Antibody Fv design against a PadR family transcriptional regulator

The target is a PadR family transcriptional regulator from Bacillota: MQLSQFPQFEIIILHLLKQQDFSGEHIYQILNKHFQIIEGDILISLFFLQDTHLISSYSLENIVFYHIEDPGLVRYTTLKREYQNIHQSMEALFQNEKTKIQ

The starting Fv, with heavy (HC) and light (LC) chains each numbered sequentially: VH: EVQLVESGGGLVQPGGSLRLSCAASGFTRDDRYGNWVRQAPGKGLEWVGQIVKYHSTITTHYAESVKGRFTISRDDSKNSLYLQMNSLKTEDTAVYYCARSLTRYFIFAYWGQGTTVTVSS VL: DIVMTQTPLSLSVTPGQPASISCKSSQSVEDEYGIIFLNWVLQKPGQSPQRLIYEASRRFSGVPDRFSGSGSGTDFTLKISRVEAEDVGVYYCMQGLDSPTFGQGTKLEIK

Predicted starting complex, target first:
Amino acid sequence: MQLSQFPQFEIIILHLLKQQDFSGEHIYQILNKHFQIIEGDILISLFFLQDTHLISSYSLENIVFYHIEDPGLVRYTTLKREYQNIHQSMEALFQNEKTKIQ
Amino acid sequence: EVQLVESGGGLVQPGGSLRLSCAASGFTRDDRYGNWVRQAPGKGLEWVGQIVKYHSTITTHYAESVKGRFTISRDDSKNSLYLQMNSLKTEDTAVYYCARSLTRYFIFAYWGQGTTVTVSS
Amino acid sequence: DIVMTQTPLSLSVTPGQPASISCKSSQSVEDEYGIIFLNWVLQKPGQSPQRLIYEASRRFSGVPDRFSGSGSGTDFTLKISRVEAEDVGVYYCMQGLDSPTFGQGTKLEIK
């Protein structure tokens, strides 16, 4: 069993592919706008997602597109829930900083 | 090879109805983006509408000039796209093309040969 | 609606000479991800439209490299480095960001 080297990219890539198929270059362009990344990091993430059968690829007009598969949709739902739980927990912890008692 | 073939064009009176078909072959997936584009005689191209099927979700979008009168549908068992045209007007006279885009953002990679609709009394 | 304006509307070119067609949009055709939804389509005489350029500058498979697209923001250009007889037809720019709209077309003829 392989683990993702870039877990933060896993949820984002799955989120994008839930919307529509994208090419590898589109995915790189989108993520690079929000993160300082190199193209190799995206390729590693795409390889992991393909190797775990969460996404697939196909060639159309000599462009490689990626497609989210049913296991990828399930994985995305799980990752999104986990992220929301972490966010909620962190907000609660941050509020405790304001209410500390001497 | 992807091929799109329109059919169903003809002569119809104002207020009438007509149904166009677009048969597709060579597609590897049925989650593609279907579009209709028309061209009035001697005029440029005008987008008519889109149907998107992605996984289990189907959505449609229409140009304002046809909204409420035209309906796009699909039949995946026949690899076909349809345009139901009701309450036809003389300004609907055009060659109607089906087109498929690479993405939902209207990158029209595949075009059919067109079918002619004439709305005249 | 985003209005697409092409200039010139007609162009007559001697074979082997370059051609340039301008397309201006009434507003940006770039999405929040930075993807430019500007396409060029060619309609040869008596034929259906055919794909040419997408994302302002990317050629579809099978499109000769004498065709090049450029531009950003609201100003876009299609260039043909050396016009050939098979290039005759009407060239349309089109935006795909929101409810697609086409330019008026530029008719290219051989002189």
């Amino acid at each position: 069993m392989q683990l993702s080297q870039f877990p933060q990219f896993e949820i984002i890539i799955l989120h994008l592919l839930k919307q529509q198929d994208f090419s590898g270059e589109h995915i790189y362009q989108i993520l690079n706008k929000h993160f300082q990344i190199i193209e190799g990091d995206i390729l590693i993430s795409l390889f992991f997602l393909q190797d775990t059968h969460l996404i697939s690829s196909y060639s159309l007009e000599n462009i490689v597109f990626y497609h989210i598969e049913d296991p990828g949709l399930v994985r995305y739902t799980t990752l999104k829930r986990e992220y929301q739980n972490i966010h909620q927990s962190m907000e609660a912890l941050f509020q405790n900083e304001k209410t500390k008692i001497q | 090879e992807v091929q799109l073939v329109e059919s169903g064009g003809g002569l119809v009176q104002p207020g009438g109805s007509l149904r166009l078909s677009c048969a597709a072959s060579g597609f590897t997936r049925d989650d593609r983006y279907g579009n209709w584009v028309r061209q009035a005689p001697g005029k440029g191209l005008e987008w008519v509408g889109q149907i998107v099927k992605y996984h289990s979700t189907i959505t449609t979008h229409y140009a304002e000039s046809v909204k409420g009168r035209f309906t796009i549908s699909r039949d995946d068992s026949k690899n076909s796209l349809y345009l139901q045209m009701n309450s036809l007007k003389t300004e609907d006279t055009a060659v109607y093309y089906c087109a498929r885009s690479l993405t939902r953002y209207f990158i029209f990679a595949y075009w059919g040969q067109g079918t002619t609709v004439t709305v005249s009394s | 609606d985003i209005v697409m304006t092409q200039t010139p509307l007609s162009l007559s070119v001697t074979p082997g000479q370059p051609a340039s067609i301008s397309c201006k949009s009434s507003q940006s055709v770039e999405d929040e991800y930075g993807i430019i939804f500007l396409n060029w389509v060619l309609q040869k005489p008596g034929q259906s439209p055919q794909r040419l350029i997408y994302e302002a500058s990317r050629r579809f498979s099978g499109v000769p490299d004498r065709f090049s697209g450029s531009g950003s923001g609201t100003d876009f250009t299609l260039k043909i480095s050396r016009v050939e007889a098979e290039d005759v037809g009407v060239y349309y720019c089109m935006q795909g960001l929101d409810s697609p709209t086409f330019g008026q077309g530029t008719k290219l003829e051989i002189k």

All structures and effects on binding described here are computed predictions, not measurements.

Round 1. HC R104K, in CDR-H3, leaves predicted affinity about the same. Arginine and lysine both rest against target Gln20 and hydrogen-bond to it through their backbone, which probably explains why one long cationic side chain can replace the other. The starting design remains the reference, the best design so far, on which each new round is built.

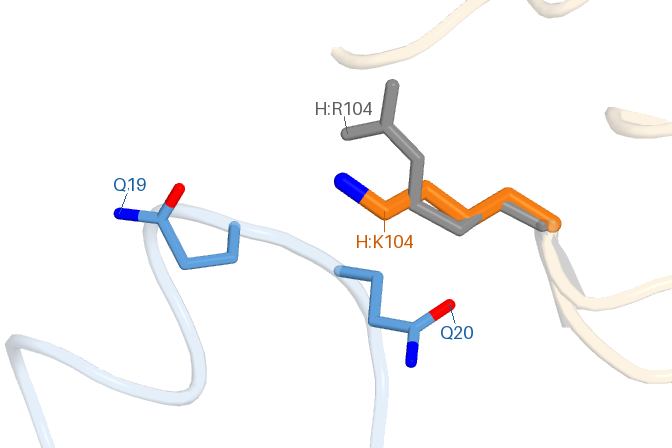
HC R104K near target Gln19 and Gln20, with the old side chain in gray, the new one in orange and target residues in blue. The close-ups each come from a single predicted structure, whose polar contacts are dashed; some don't hold up in repeat predictions, and the text doesn't count them.

Round 2. LC I35L, in CDR-L1, performs on a par with the reference in silico and is not kept. Isoleucine lies against target His26 and Ile30, while leucine keeps His26 and trades Ile30 for Gln29. This helical surface seems to accept either aliphatic shape.

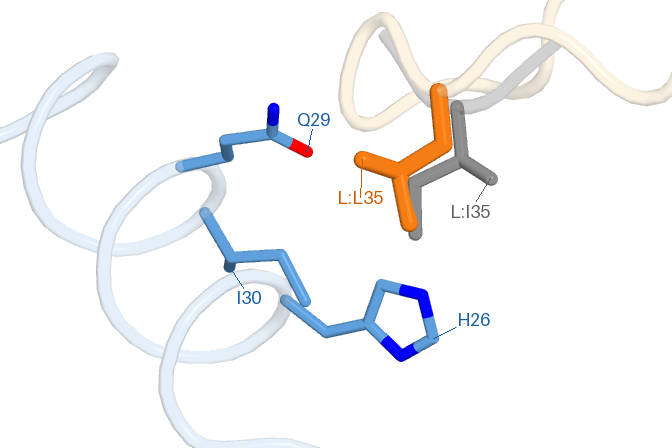
LC I35L with target His26, Gln29 and Ile30.

Round 3. With LC G34Y, also in CDR-L1, predicted affinity is essentially unchanged. Glycine only grazes target Lys33, whereas tyrosine lies against Lys33 and His34 and hydrogen-bonds to the latter. LC Tyr33 and LC Ile35 also reach target Phe22. The added contacts bring no evident advantage, and glycine stays.

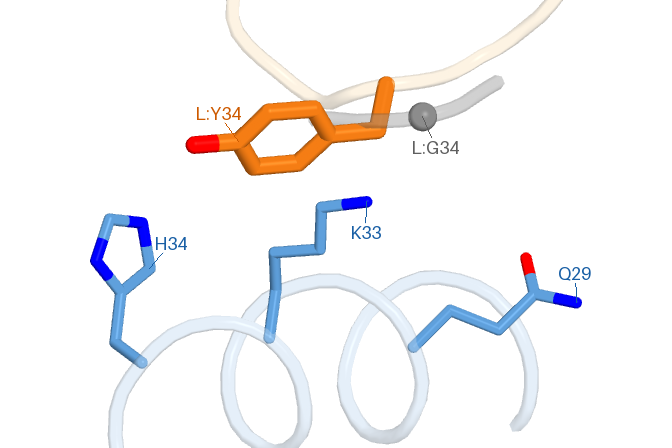
LC G34Y with target Gln29, Lys33 and His34.

Round 4. HC R29M, in CDR-H1, makes no appreciable difference to predicted affinity. Arginine leans on target His67, and methionine finds no lasting partner, so that contact appears dispensable. The mutation is not carried forward.

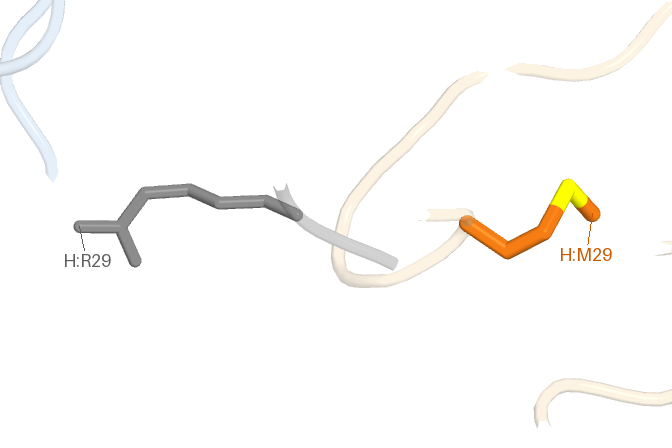
HC R29M, with the old binder overlaid on the new pose and no target residue near enough to draw.

Round 5. HC D31Q/H55M/Y110R with LC E55N sharply decreases predicted affinity. The variant cannot be placed reliably on the target, so only the old contacts offer clues. In the reference, HC His55 of CDR-H2 hydrogen-bonds to the backbone of target Ile68, HC Tyr110 of CDR-H3 to target Glu61, and LC Glu55 of CDR-L2 to target His26. HC Asp31 of CDR-H1 has no stable contact. Disturbing these polar pairings could explain the drop, but no single mutation can be blamed, and all are discarded.

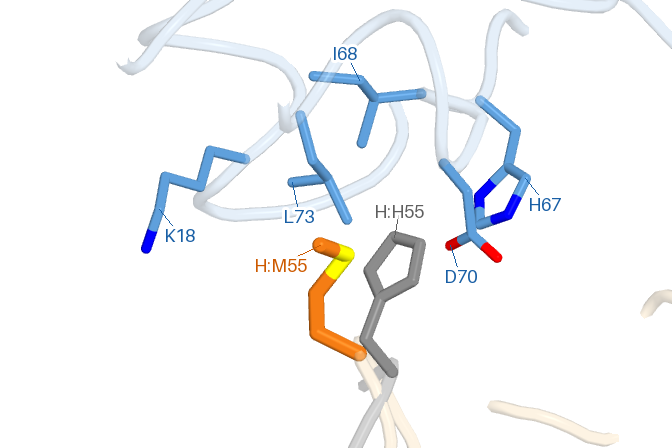
HC H55M with target His67, Ile68, Asp70 and Leu73.

Round 6. Combining HC Y54L in CDR-H2 with LC E32L in CDR-L1 gives a design that underperforms greatly in silico. Again the modelled complex is too uncertain to read. In the reference, which stands, HC Tyr54 hydrogen-bonds to target Asp21 and the Leu17 backbone while nestling among Lys18, Gln19, Gln20 and His67. LC Glu32 bonds to target Lys33 through its backbone, as leucine in principle could. Losing the tyrosine ring and hydroxyl is thus the likelier cause, though neither mutation is tested alone.

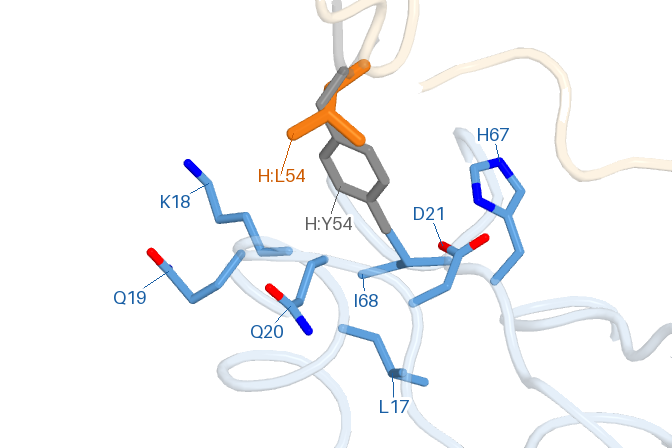
HC Y54L with target Leu17 through Asp21, His67 and Ile68.

Round 7. HC F106M, in CDR-H3, increases predicted affinity and becomes the reference. Phenylalanine has no consistent contact, but methionine settles against target Leu60, Glu61 and Phe65. Its flexible chain plausibly fits this largely hydrophobic patch better than a rigid ring.

Other contacts shift too. HC Thr103 reaches target Phe65, and HC Arg104 and HC Tyr105 gain hydrogen bonds to target Gln20. Meanwhile HC Arg29, Leu102 and Tyr110 let go of target His67, Phe65 and Leu60, respectively.

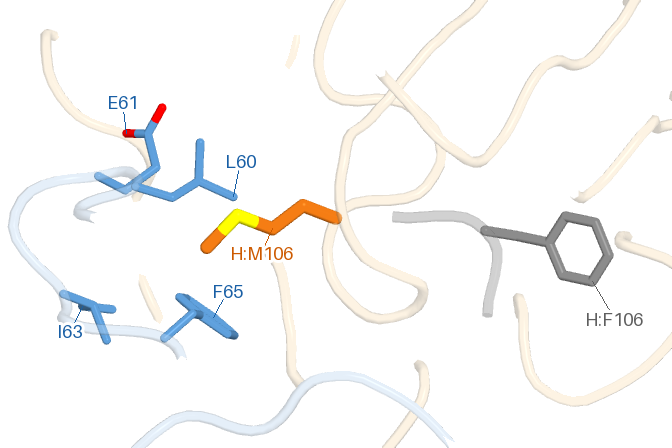
HC F106M with target Leu60, Glu61, Ile63 and Phe65, the old binder overlaid on the new pose.

Round 8. HC Y54W with LC I35H matches the reference in silico and is not adopted. Tryptophan stays against target Gln20 and His67 and hydrogen-bonds to the Lys18 backbone, replacing tyrosine's bonds to Leu17 and Asp21. LC His35 keeps target Phe22 and His26 and adds Ile30. Read alongside round 6, this suggests that HC position 54 suits an aromatic side chain able to donate a hydrogen bond.

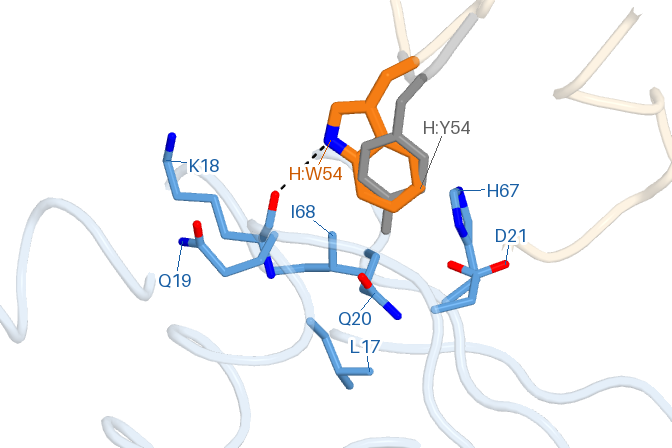
HC Y54W with target Leu17 through Asp21, His67 and Ile68.

Round 9. After LC F60K/S61H, in CDR-L2, predicted affinity holds level. Lysine lies against target Glu61 as phenylalanine does, without forming a salt bridge. Histidine gives up serine's hydrogen bonds to target Glu61 and only brushes Glu61 and Asn62. Those bonds may matter little, or the mutations may offset each other. Neither is kept.

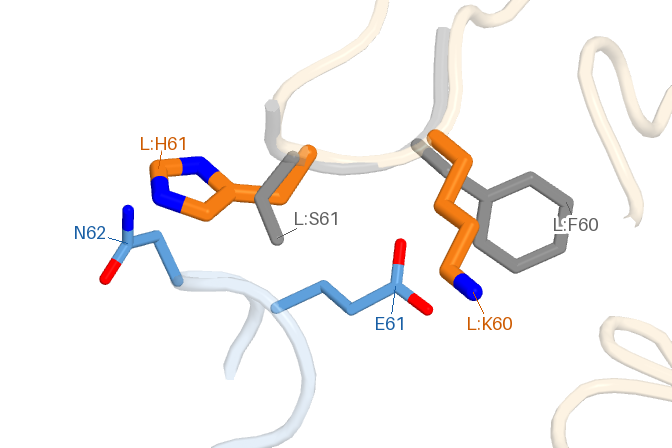
LC F60K/S61H with target Glu61 and Asn62.

Round 10. HC L102Y/Y105S, in CDR-H3, has little effect on predicted affinity, so the reference stays. HC position 102 touches target Leu60 with either side chain. HC Ser105 loses tyrosine's hydrogen bond to target Gln20 and its contact with Phe22, and hardly reaches His26. The large ring at HC position 105 therefore looks less important than its contacts imply.

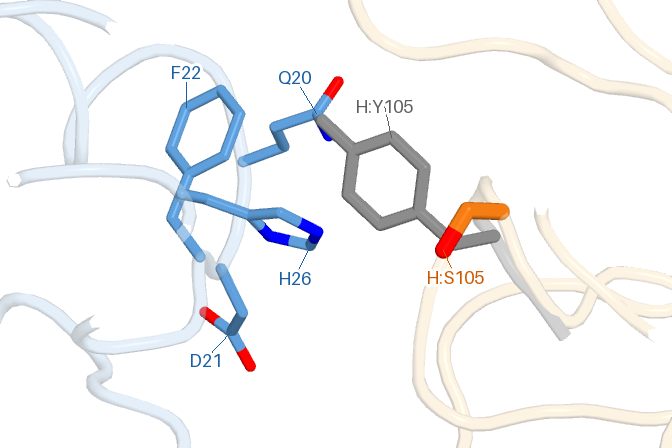
HC Y105S with target Gln20, Asp21, Phe22 and His26.

Round 11. HC T103F/Y105W with LC G34E/E55Q brings a large decrease in predicted affinity and is dropped. Several contacts look favorable: HC Phe103 spreads from target Phe65 to Asp21, Tyr58 and Leu60, LC Glu34 forms a salt bridge with target Lys33, and LC Gln55 keeps the hydrogen bond to target His26. However, HC Trp105, now against target His26 and Phe65, lacks the bond to Gln20, as does HC Arg104. HC Met106 also leaves target Leu60, and HC His55 leaves target His67. The bulkier rings may displace CDR-H3, although their effect is not isolated.

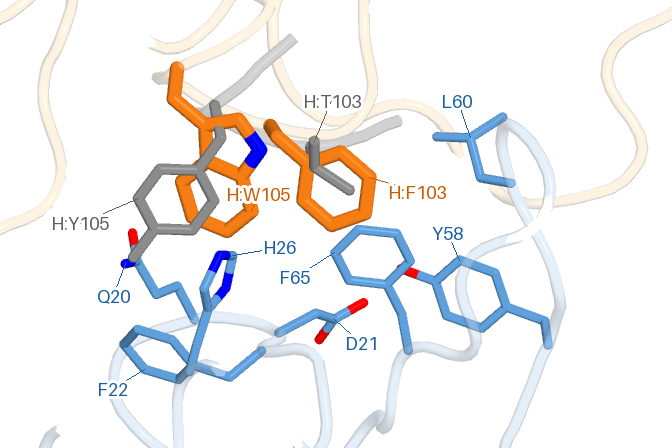
HC T103F/Y105W with target Gln20, Asp21, His26, Tyr58, Leu60 and Phe65.

Round 12. The variant HC T103E/R104Y with LC Y33L/Y54H underperforms by a wide margin in silico and is set aside. HC Glu103 hydrogen-bonds to target Tyr58 but brings its negative charge close to target Asp21. HC Tyr104 still touches target Gln20, yet HC positions 104 and 105 both stop hydrogen-bonding to it. In CDR-L1, LC Leu33 retains target Phe22 and Ile30 but loses Leu16 and the backbone bond to Lys33. Framework LC His54 loses tyrosine's faint contact with target Glu61 and Ile63. Charge repulsion and the smaller CDR-L1 side chain are both plausible contributors.

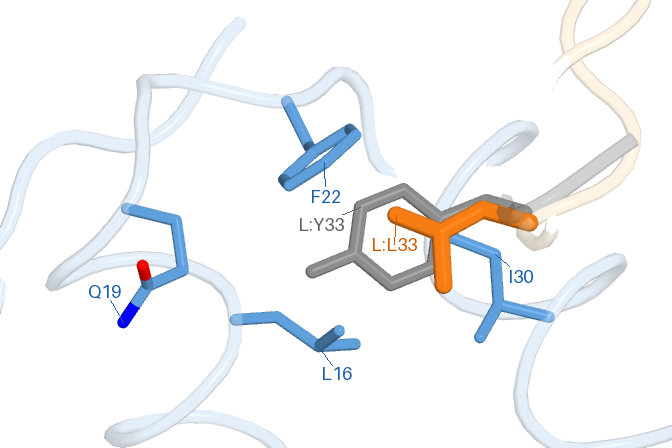
LC Y33L with target Leu16, Gln19, Phe22 and Ile30.

Round 13. HC Y105T with LC F37Y outperforms the reference in silico, and both mutations are carried forward. Threonine surrenders the hydrogen bond to target Gln20 and only skims His26 and Phe65. In CDR-L1, where LC Phe37 has no stable contact, tyrosine adds a hydroxyl and hydrogen-bonds to target Gln20, so the light chain seems to take over that role. HC Arg29 also gains a salt bridge to target Glu69, while HC Leu102 and HC Thr103 reach target Tyr58 and Leu60, respectively. The gain cannot be assigned to either mutation alone.

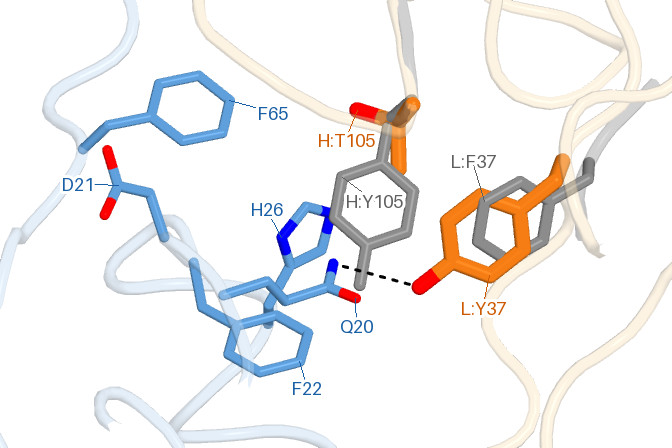
HC Y105T and LC F37Y with target Gln20, Phe22, His26 and Phe65.

Round 14. For HC H55T/R104K/M106I with LC R58K, predicted affinity is about equal to that of the reference, which is retained. HC Thr55 keeps only target Leu73, losing histidine's hydrogen bonds to Asp70 and the Ile68 backbone. HC Lys104 touches target Gln20 without bonding to it, HC Ile106 holds only target Leu60, and LC Lys58 preserves the CDR-L2 salt bridge to target Glu25. The contacts do not explain why these losses cost so little, and the result cautions against blaming round 5 on the loss of HC His55 alone.

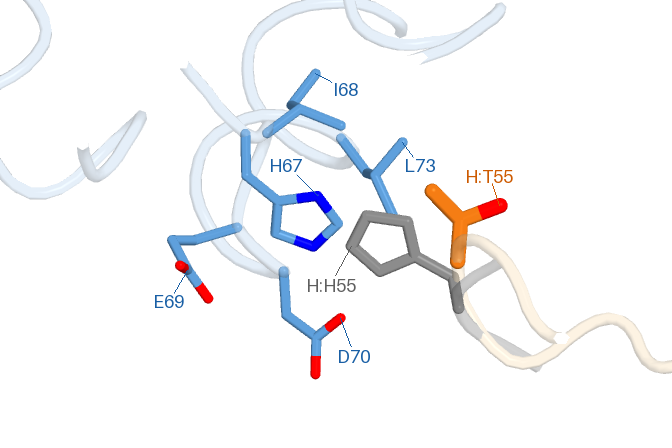
HC H55T with target His67 through Asp70 and Leu73.

Round 15. With HC R32K/T103V/R104K and LC F60Y, predicted affinity increases, making this the new reference. In CDR-H1, HC Lys32 keeps arginine's salt bridge to target Asp21 and now rests against that residue, while releasing His67. HC Val103 adds target Tyr58 to Leu60 and Phe65. HC Lys104 loses the hydrogen bond to target Gln20 but stays in contact, and LC Tyr60 meets target Glu61 as phenylalanine does. Swapping threonine's hydroxyl for a methyl beside a hydrophobic patch is a reasonable explanation, but valine is not tested alone.

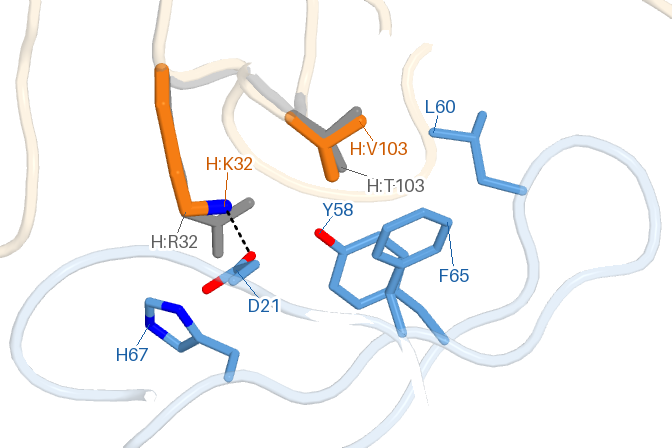
HC R32K/T103V with target Asp21, Tyr58, Leu60, Phe65 and His67.

Round 16. HC R29W with LC Y33W decreases predicted affinity and is not kept. HC Arg29, which by now hydrogen-bonds to target Ser56 and leans on Tyr58, gives way to a tryptophan with no lasting contact. LC Trp33 keeps target Leu16 and Ile30 but loses Phe22 and the hydrogen bond to Gln19, and its backbone bond moves from Lys33 to Gln29. LC Glu32 and LC Ile35 pick up target Lys33 and Ile30, but HC Tyr54 loses target Gln19, Gln20 and its bond to the Asp21 backbone. Either tryptophan could be unsettling the fit.

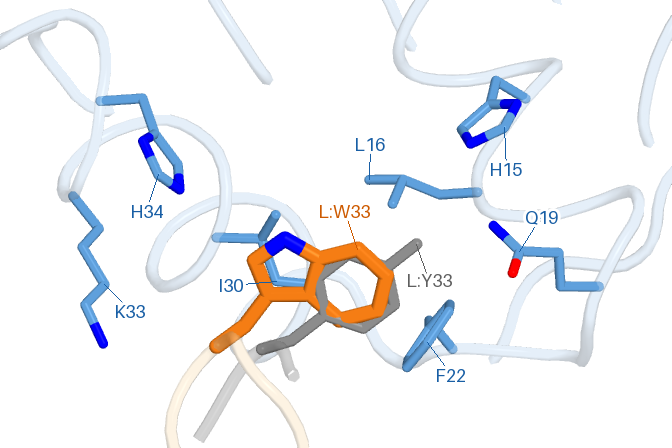
LC Y33W with target Leu16, Gln19, Phe22, Ile30 and Lys33.

Round 17. LC R58H is neutral in silico, and arginine stays. Histidine loses the salt bridge to target Glu25 and finds no other stable partner. That charge pair appears to contribute little, perhaps because water competes for both charges.

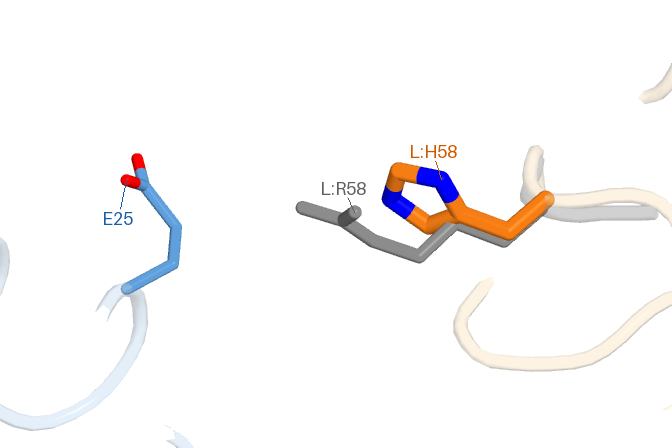
LC R58H with target Glu25.

The best design overall is the reference from round 15, carrying HC R32K/T103V/R104K/Y105T/F106M and LC F37Y/F60Y. It far outperforms the starting Fv in silico, and its interface is modelled with confidence.

Its sequence is: VH: EVQLVESGGGLVQPGGSLRLSCAASGFTRDDKYGNWVRQAPGKGLEWVGQIVKYHSTITTHYAESVKGRFTISRDDSKNSLYLQMNSLKTEDTAVYYCARSLVKTMIFAYWGQGTTVTVSS VL: DIVMTQTPLSLSVTPGQPASISCKSSQSVEDEYGIIYLNWVLQKPGQSPQRLIYEASRRYSGVPDRFSGSGSGTDFTLKISRVEAEDVGVYYCMQGLDSPTFGQGTKLEIK

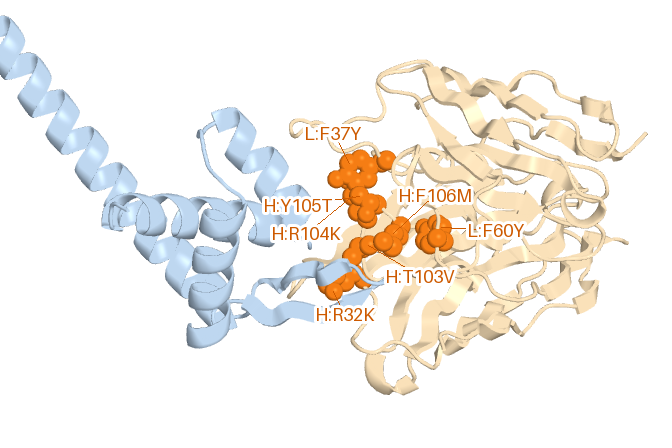
The final complex, with the target in pale blue, the binder in pale orange and side chains that differ from the start as orange spheres.

The predictions favor a binder that covers the target's strand residues Tyr58, Leu60 and Phe65 with moderately sized hydrophobic side chains, here HC Leu102, Val103 and Met106. Of these, only methionine has a benefit shown in isolation. The target's Gln20 and Asp21 loop suits polar partners: a hydroxyl from LC Tyr37, a positive charge at HC position 32, and an aromatic hydrogen-bond donor, tyrosine or tryptophan, at HC position 54.

Tyrosine is favored at LC position 33, where it spans target Leu16, Phe22 and Ile30 and bonds to Gln19. Both variants replacing it underperform in silico, though each carries other mutations. HC His55 at target Ile68 and Asp70, LC Glu55 at target His26 and LC Arg51 at target Glu61 extend the interface, but none is shown to be essential. LC positions 35, 58, 60 and 61 tolerate the substitutions tried, HC position 104 accepts arginine or lysine, and HC position 105 can be small.

On the evidence of combined mutations, the predictions argue against leucine at HC position 54, an acidic residue at HC position 103 beside target Asp21, and enlarging HC positions 103 and 105 together with bulky rings. They favor a good fit over simply adding contacts, which often leaves predicted affinity no higher.